# Mutations in a minibinder against a DUF3168 domain-containing protein

The target was a DUF3168 domain-containing protein from Hyphomicrobiales.

Target sequence: MRACSKSRPAKPYLVERHARKGGPIMTSAAAELQRAIHATLTGAEDVVRLLGGPHVHDMAPERARYPYVTIGRTSVYDWSTSDDAGTEHLVTLHAWSQARGKAECQAVLEAAGKALEGFSPDLEGHRVVGFFREFAEVNYDPEMQLQHGLMRFRALVEEQAETV

Starting binder: QFLFEALRRRLTAEEAFEIVEEWLKENGFEDLIEKMRAVIEELGRRGSLRAIYETMEENLKEVPKEQRQQILSAIFDAIREARKQ

Predicted complex (target, then binder):
């Protein structure tokens, strides 16, 4: 007794719109952007030299080696239109220094800003159409007894349609 | 000129544009004011991020980089706020 032979499945044929094969982009633009910023900063010799290592984190380390940088909270705003999907990201970098003056923290922010000049990463399924610095400042945090550098960027991100 | 300091305050879109326009006028870029207004009028309600950014980046290419970036930030803040209405 034999199970019936397979009926021939309907031919997979290419319709004008291709059949689903893999999913659309699986990673959010914010996650890809953060990964790309991290890779850029840790790959920048001036940044790594000033930090004494690739001390760039997504949250404050439990045992900090100073100075270090964190990639802080990102505000995300939807700019999608009926024809285009896009988001605006306000990305904040924090530098932390134990130095008595502001010079070390300022140098870290300057090196990070320089490393991100012309930032045009290959994001999976997303395209950065604009990336620019809004401001940078250094203030002493008396509660933590640290110099705190803050630098904010604006990233304009467009969703790329998958070409078939 | 402290364009960054002026734009950093909590400002309406109109107040931010007044600051930007005065800076452009004072620094020899008065001809760019009408181009900026045209972008807001033509692209402000329904323009894509790409269209707004590329048009303004081209319009402001002669403005020094730091100030150009501050003006761009003000423009995107203003358009986003206006679209909430």
């Amino acid at each position: 007794m034999r199970a019936c032979s397979k009926s021939r499945p309907a031919k997979p044929y290419l319709v004008e719109r291709h059949a689903r094969k893999g999913g659309p982009i699986m990673t959010s633009a914010a996650a890809e952007l953060q990964r790309a910023i991290h890779a850029t900063l840790t790959g920048a010799e001036d940044v790594v030299r000033l930090l004494g290592g690739p001390h760039v984190h997504d949250m404050a380390p439990e045992r900090a080696r100073y100075p270090y940088v964190t990639i802080g909270r990102t505000s995300v705003y939807d700019w999608s239109t009926s024809d285009d999907a896009g988001t605006e990201h306000l990305v904040t970098l924090h530098a932390w220094s134990q130095a008595r003056g502001k010079a070390e923290c300022q140098a870290v922010l300057e090196a990070a800003g320089k490393a991100l000049e012309g930032f045009s990463p290959d994001l999976e399924g997303h395209r950065v159409v604009g990336f620019f610095r809004e401001f940078a400042e250094v203030n002493y945090d008396p509660e933590m007894q640290l110099q705190h550098g803050l630098m904010r960027f604006r990233a304009l991100v467009e969703e790329q349609a998958e070409t078939v | 000129q402290f364009l960054f300091e002026a734009l950093r305050r909590r400002l309406t879109a109109e107040e931010a544009f007044e600051i930007v326009e005065e800076w452009l006028k004072e620094n020899g870029f008065e001809d760019l004011i009408e181009k900026m207004r045209a972008v807001i009028e033509e692209l402000g309600r329904r323009g894509s991020l790409r269209a707004i950014y590329e048009t303004m980046e081209e319009n402001l290419k002669e403005v020094p980089k730091e100030q150009r970036q501050q003006i761009l930030s003000a423009i995107f803040d203003a358009i986003r706020e206006a679209r909430k209405q």

All structures and binding effects described here were computed, and none is an experimental measurement.

## Trial 1: Arg50 to Phe, Ser73 to Thr

The starting binder, the first parent, received phenylalanine in place of Arg50 (helix 4) and threonine in place of Ser73 (helix 5). Arg50 had touched target Val129 and formed a salt bridge with Glu158, while Ser73 lay against target Glu134. The variant was predicted to bind far worse. It could not be placed reliably on the target, which left the cause open.

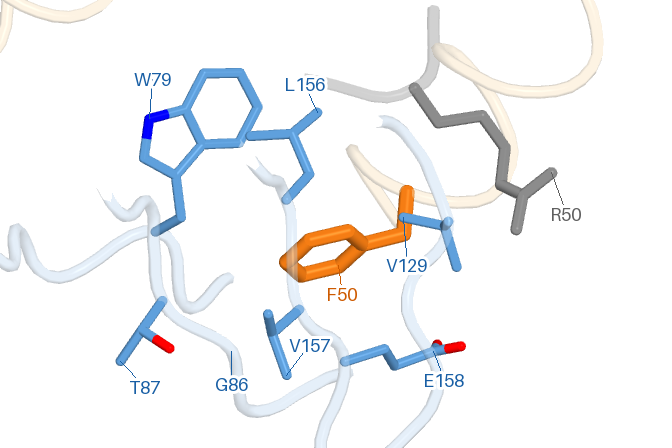
Phenylalanine (orange) in place of binder Arg50 (gray), with target residues including Val129, Leu156 and Glu158 in blue. Only one of the repeated predictions is pictured each time, with dashes for its possible hydrogen bonds; the discussion ignores those that don't recur across predictions.

## Trial 2: Phe4 to Met, Arg83 to Pro

This trial put methionine in place of Phe4 (helix 1) and proline in place of Arg83 (helix 5), which had rested on target Phe135 and Trp79, respectively. It scored far below the parent. No dependable binding mode emerged. Proline may have disrupted the end of helix 5, but neither mutation was tested alone.

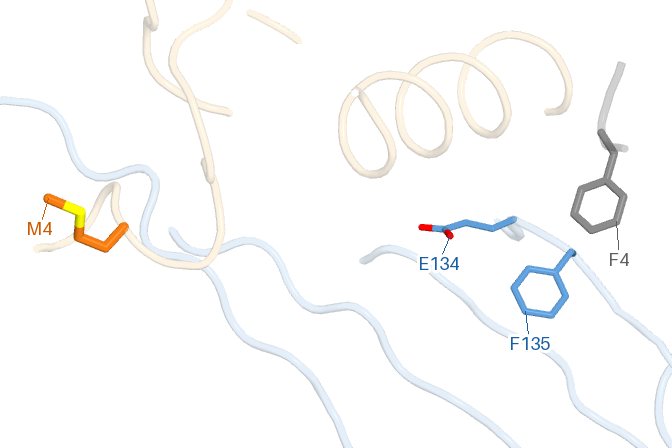
Methionine in place of Phe4, overlaid on the parent's pose beside target Glu134 and Phe135.

## Trial 3: Arg50 to Lys, Phe76 to Leu

Lysine went in place of Arg50, the partner of target Glu158, and leucine in place of Phe76, which reached target Trp79, Arg154 and Leu156 from helix 5. Predicted binding was about unchanged, and the parent was kept. Lys50 still touched target Val129 but lacked the salt bridge, and Leu76 retained target Trp79 and Leu156. Binder Ser73 gained a hydrogen bond to target Arg154, which may have offset the losses.

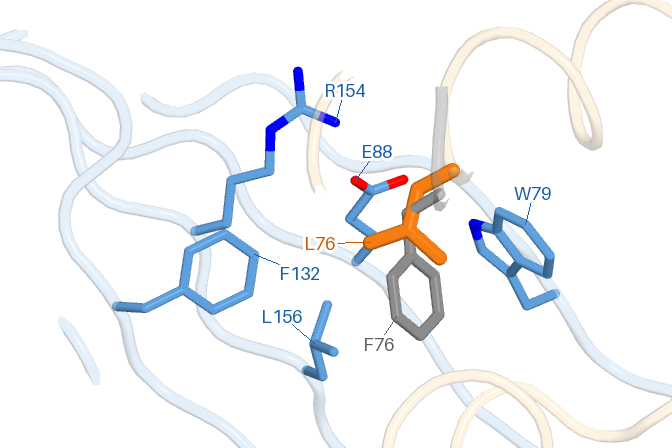
Leucine in place of Phe76, among target Trp79, Phe132, Arg154 and Leu156.

## Trial 4: Ser73 to Tyr, Ile79 to Trp

Helix 5 took tyrosine in place of Ser73, next to target Glu134, and tryptophan in place of Ile79, which had leaned on the target's own Trp79. The pair came out far behind in the prediction. The complex was too uncertain to read contacts from, though two large rings could plausibly have crowded this helix away from the target.

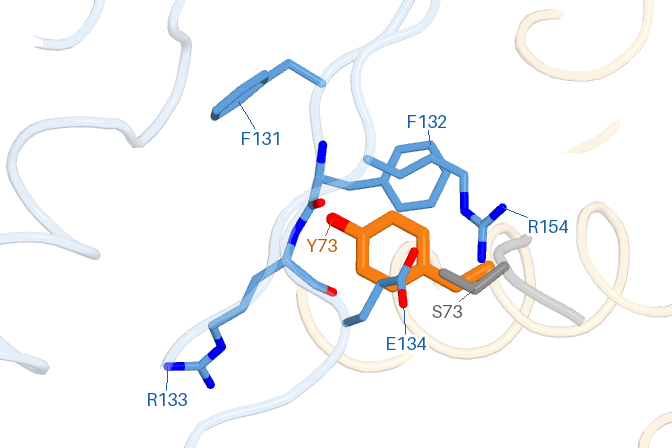
Tyrosine in place of Ser73, laid onto the parent's pose near target Phe132, Glu134 and Arg154.

## Trial 5: Asp77 to Tyr, Arg83 to Pro

The mutations were tyrosine in place of Asp77 and proline in place of Arg83, both on helix 5. Asp77 had bridged to target Arg154 while close to the like-charged Glu88, and Arg83 had touched target Trp79. Together they were expected to hurt binding. Tyrosine only grazed target Glu88 and Arg154, and proline left Trp79. The binder shifted, bringing its Phe17, Glu21 and Arg37 against target Tyr13, which apparently did not make up for the lost contacts.

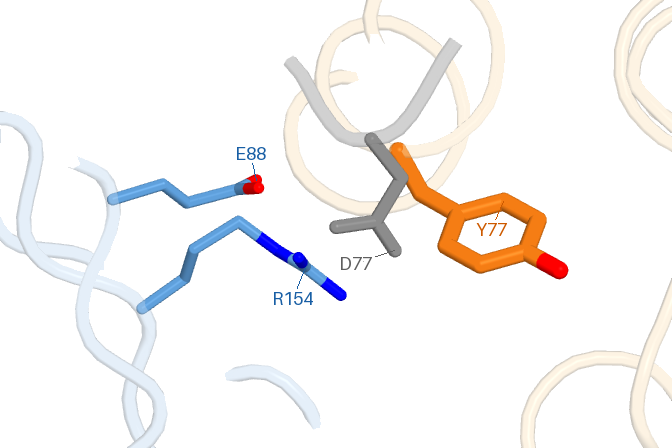
Tyrosine in place of Asp77 near target Glu88 and Arg154, with the parent laid onto the new pose.

## Trial 6: Arg46 to Leu, Glu66 to Gln

Leucine in place of Arg46, in a loop, accompanied glutamine in place of Glu66, on helix 5. The original residues had only brushed target Thr81 and Arg133, respectively. The change was predicted to impair binding severely. Leu46 found no lasting partner, and Gln66 stayed at the fringe of target Arg133. These contacts did not explain so large a drop.

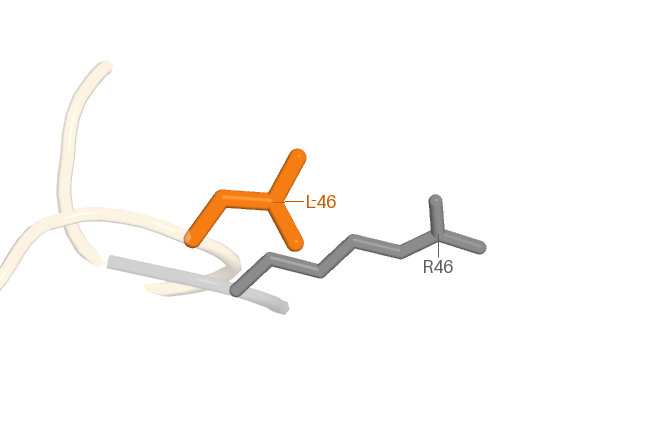
Leucine in place of Arg46, with no target residue near enough to draw.

## Trial 7: Ser73 to Trp, Arg80 to Phe

This variant carried tryptophan in place of Ser73, the neighbor of target Glu134, and phenylalanine in place of Arg80. From helix 5, Arg80 had lain against target Tyr77 and Trp79 and formed a salt bridge with Glu88. The variant scored far below the parent and had no trustworthy docked position. Added bulk at 73, lost charge at 80 or both could have been responsible.

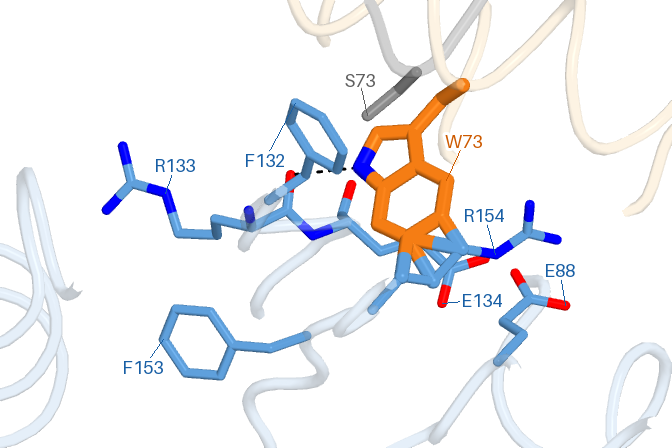
Tryptophan in place of Ser73, with target Glu88, Phe132, Glu134 and Arg154.

## Trial 8: Arg8 to Tyr, Arg83 to Met

Tyrosine was put in place of Arg8, which bridged from helix 1 to target Glu137, and methionine in place of Arg83, which contacted target Trp79. In the prediction, this design came out far behind. Its placement was unresolved. Removing two positive charges may have weakened attraction to a site with several acidic residues.

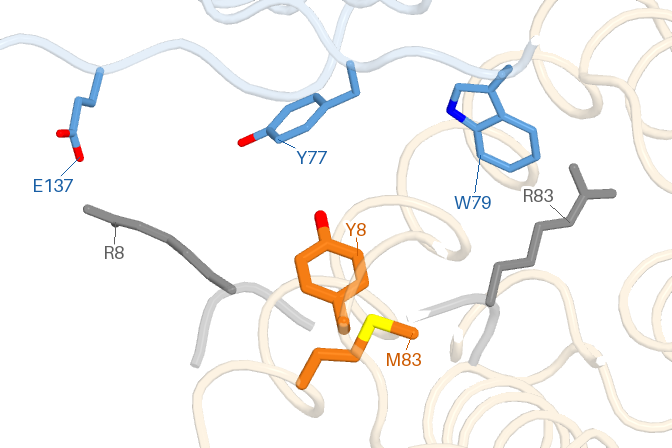
Tyrosine in place of Arg8 and methionine in place of Arg83, overlaid on the parent's pose with target Tyr77, Trp79 and Glu137.

## Trial 9: Lys65 to Arg, Ser73 to Glu

Helix 5 received arginine in place of Lys65, which had a salt bridge to target Glu117, and glutamate in place of Ser73, beside target Glu134. The result was predicted to bind much worse. Arg65 scarcely reached target Glu117, and Glu73 pressed against target Glu134. A lost salt bridge combined with repulsion between carboxylates was a likely explanation.

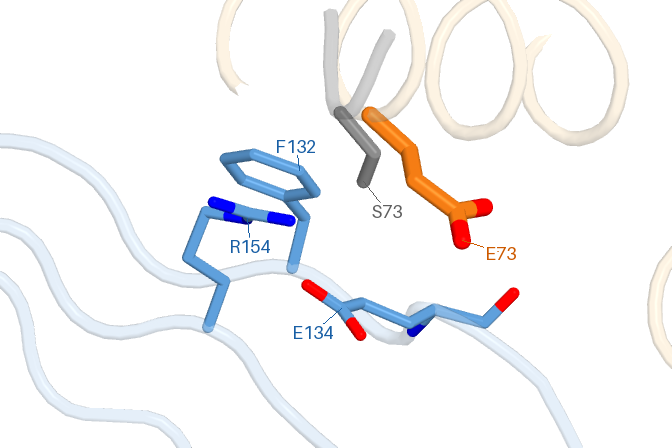
Glutamate in place of Ser73, near target Phe132, Glu134 and Arg154.

## Trial 10: Arg50 to Tyr, Arg80 to Lys

Tyrosine in place of Arg50 was paired with lysine in place of Arg80. These arginines had bridged to target Glu158 and Glu88, respectively. The mutations were expected to hurt binding greatly. Tyr50 kept only target Val129, whereas Lys80 preserved arginine's partners. Trial 3 had lost the Glu158 bridge without a net penalty, so that loss alone was an incomplete explanation.

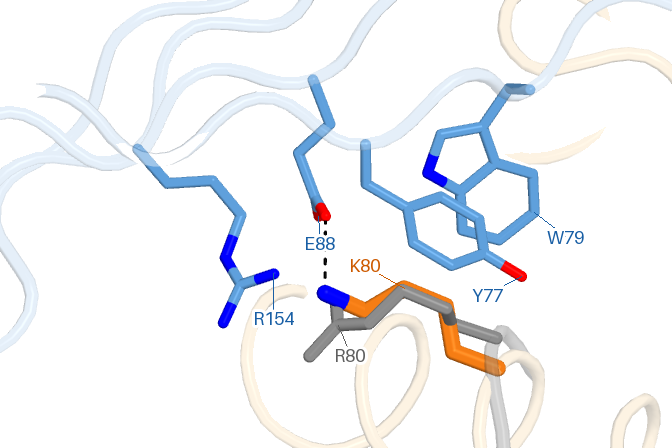
Lysine in place of Arg80, among target Tyr77, Trp79, Glu88 and Arg154.

## Trial 11: Leu72 to Lys, Phe76 to Tyr

On helix 5, lysine went in place of Leu72, which touched target Phe132, and tyrosine in place of Phe76, which touched target Trp79, Arg154 and Leu156. The design scored far below the parent. Both new residues kept those partners, and Tyr76 also reached target Phe132 as binder Tyr53 lost it. Bringing a charge and a hydroxyl onto a hydrophobic patch probably carried a desolvation cost.

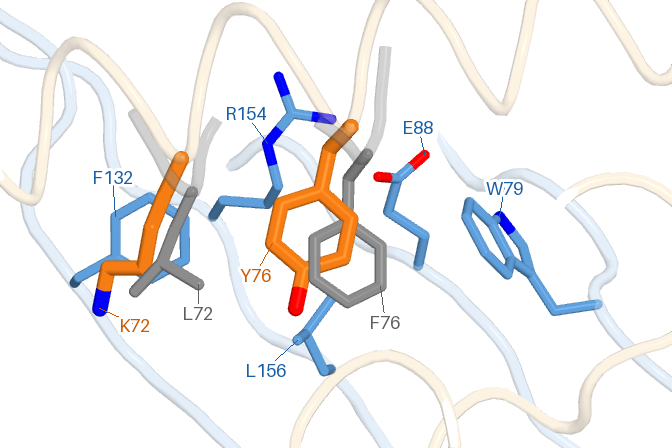
Tyrosine in place of Phe76 and lysine in place of Leu72, with target Trp79, Phe132 and Leu156.

## Trial 12: Ser73 to Tyr, Arg83 to Val

This trial combined tyrosine in place of Ser73 with valine in place of Arg83, at the contacts with target Glu134 and Trp79. It was predicted to impair binding heavily, and no credible complex formed. This echoed earlier mutations at both positions and suggested limited room at 73, a need for arginine's reach and charge at 83, or both.

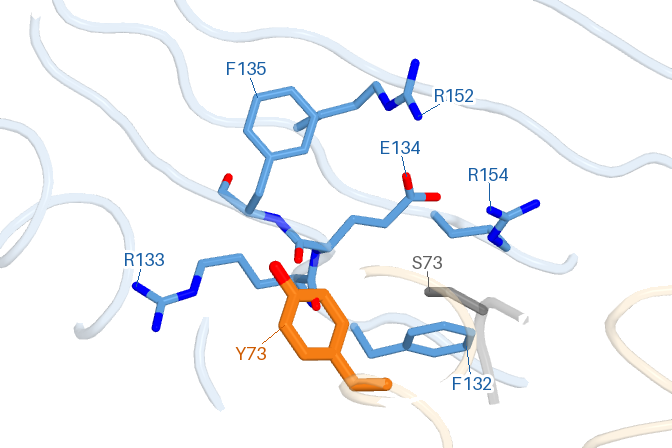
Tyrosine in place of Ser73, superimposed on the parent's pose near target Phe132, Glu134, Arg152 and Arg154.

## Trial 13: Arg8 to Lys, Asp77 to Ile

The binder took lysine in place of Arg8 and isoleucine in place of Asp77, which had formed salt bridges with target Glu137 and Arg154, respectively. This variant came out ahead in the prediction and became the parent. Lys8 held the bridge and added contact with target Phe135. Ile77 lay against target Arg154, giving up a bridge but also the repulsion from target Glu88. Either the added contact or the relieved repulsion with packing retained could have helped.

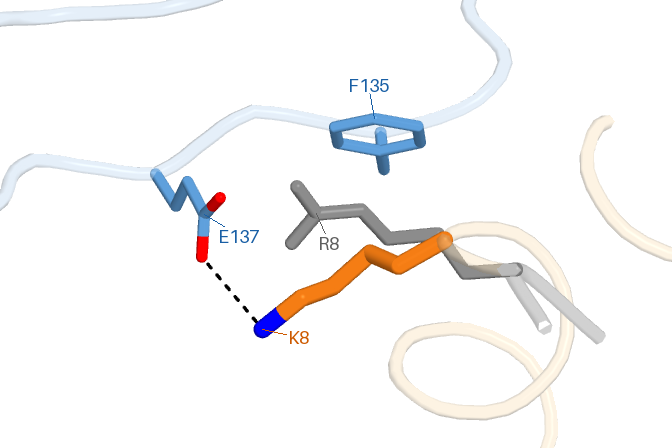
Lysine in place of Arg8 beside target Phe135 and Glu137, with the earlier binder laid onto the new pose.

## Trial 14: Leu49 to Ile, Tyr53 to Asn

Helix 4 received isoleucine in place of Leu49 and asparagine in place of Tyr53. Leu49 had touched target Trp79, Gly86, Thr87 and Leu156, while Tyr53 covered target Val129, Gly130, Phe132 and Leu156. The pair was predicted to improve binding, and both mutations were carried forward.

Ile49 exchanged target Thr87 for Val157 and Glu158, and Asn53 hydrogen-bonded to the backbone of target Val129. Binder Gln69 and Gln70 gained hydrogen bonds to the backbone of target Arg133 and Glu134, respectively. The reshaped surface may have let the helices settle more closely along that strand.

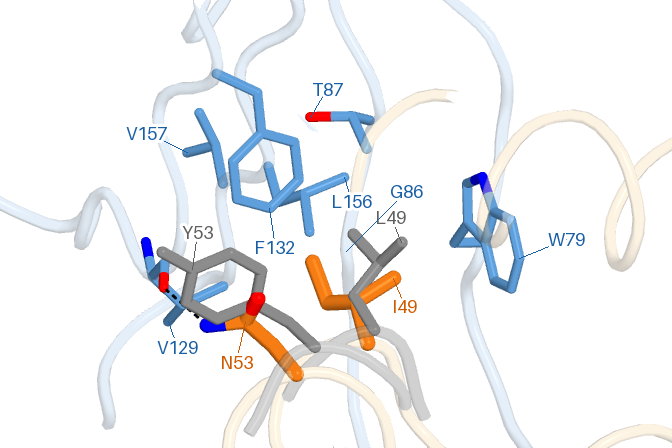
Isoleucine in place of Leu49 and asparagine in place of Tyr53, with target Trp79, Val129, Phe132 and Leu156.

## Trial 15: Glu57 to Met, Gln69 to Glu

Methionine in place of Glu57 (helix 4) came with glutamate in place of Gln69 (helix 5). Glu57 had skimmed target Phe132, while Gln69 rested on that ring and bonded to the backbone of target Arg133. The variant scored about level with the parent and was not adopted. Met57 had no consistent partner, and Glu69 reproduced glutamine's contacts, presumably because either side chain can accept a hydrogen bond.

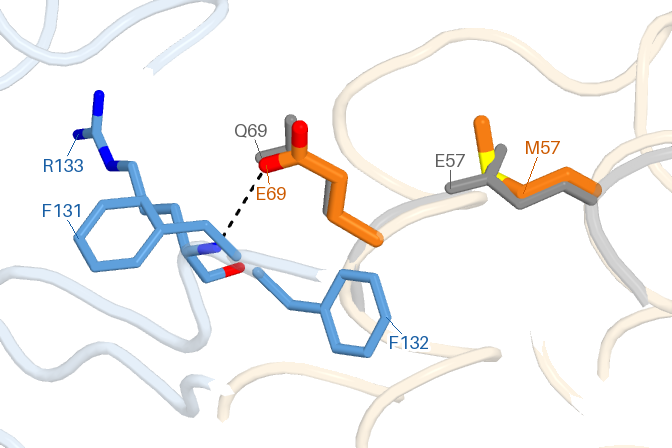
Glutamate in place of Gln69 and methionine in place of Glu57, with target Phe131, Phe132 and Arg133.

## Trial 16: Asn53 to Leu, Arg80 to Lys

Leucine went in place of Asn53, which bonded to the backbone of target Val129, and lysine in place of Arg80, which engaged target Tyr77, Trp79 and Glu88. The design was predicted to bind far worse, and its position on the target was uncertain. Leucine's side chain cannot make asparagine's hydrogen bond, but Lys80 had also featured in trial 10, so either mutation could have contributed.

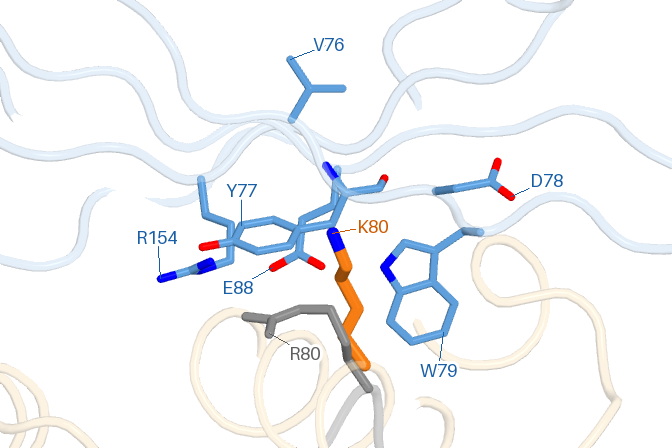
Lysine in place of Arg80, laid onto the parent's pose among target Tyr77, Trp79, Glu88 and Arg154.

## Trial 17: Phe4 to Glu, Gln69 to Glu

Glutamate was introduced in place of both Phe4 and Gln69. Phe4 had touched target Phe135 and Ala136, and Gln69 had engaged target Phe132 and the Arg133 backbone. The variant scored above the parent and replaced it. Glu4 retained only target Phe135, and Glu69 kept glutamine's interactions. The level result in trial 15 pointed tentatively to position 4, but neither mutation was isolated, and the contacts did not explain the gain.

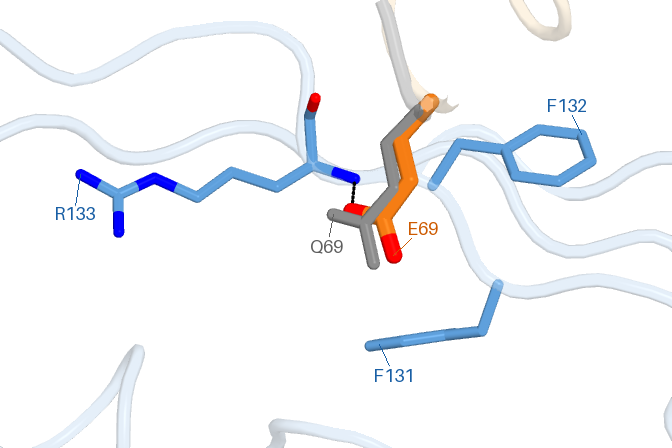
Glutamate in place of Gln69, beside target Phe131, Phe132 and Arg133.

## Trial 18: Leu7 to Tyr, Leu72 to Lys

The mutations were tyrosine in place of Leu7, which met target Glu134 from helix 1, and lysine in place of Leu72, which met target Phe132. They came out behind in the prediction, so the parent stayed. Tyr7 extended to target Phe135, and Lys72 remained on target Phe132. As in trial 11, a charge beside that ring may have been costly, here outweighing the added packing.

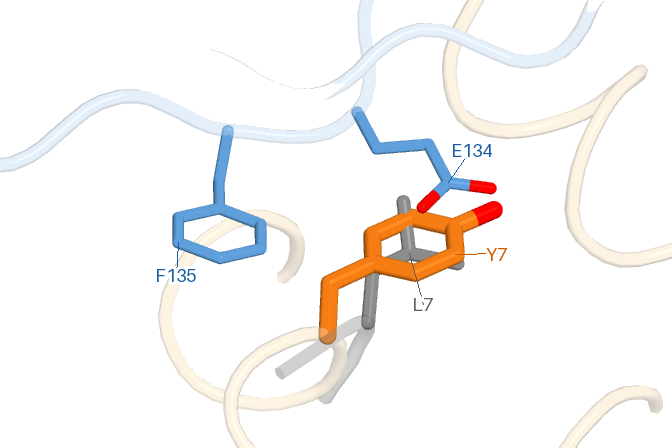
Tyrosine in place of Leu7, next to target Glu134 and Phe135.

## The final design

The best design came from trial 17 and was predicted to bind far better than the start, with a confidently modelled interface. It carried Lys8 and Ile77 from trial 13, Ile49 and Asn53 from trial 14, and Glu4 and Glu69 from trial 17.

Final binder: QFLEEALKRRLTAEEAFEIVEEWLKENGFEDLIEKMRAVIEELGRRGSIRAINETMEENLKEVPKEQREQILSAIFIAIREARKQ

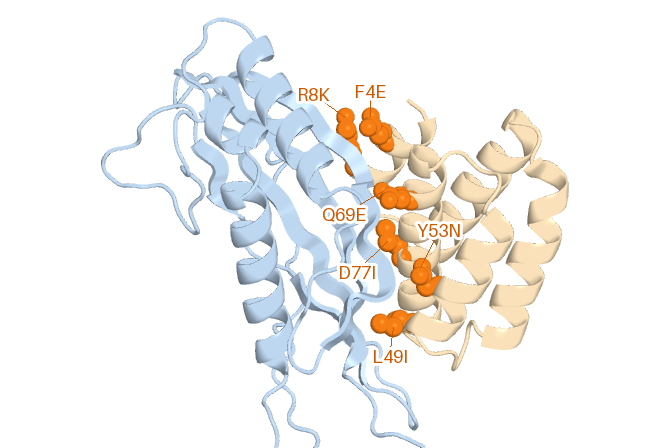
The final complex, with the target pale blue, the binder pale orange and side chains that differ from the start as orange spheres.

## What the predictions favored

The predictions favored hydrophobic side chains at binder positions 49, 72, 76 and 79, covering target Trp79, Phe132 and Leu156. Polar binder residues Asn53, Glu69 and Gln70 bonded to the target backbone at Val129, Arg133 and Glu134. A small hydroxyl side chain suited position 73, where serine ended up hydrogen-bonded to target Glu134 and Arg154.

Around this center, binder Lys8, Arg50 and Arg80 supplied positive charges for target Glu137, Glu158 and Glu88, respectively. Arg80 and Arg83 also lay against target Trp79, and uncharged Ile77 sat on target Arg154. Position 4 did not need an aromatic ring.

Because mutations always came in pairs, advice on single positions remained an inference. The predictions argued against enlarging Ser73, replacing Arg80 or Arg83, and putting lysine at 72 or an aromatic ring at 50. They favored keeping the hydrophobic center uncharged and the hydrogen bonds to the target's backbone intact.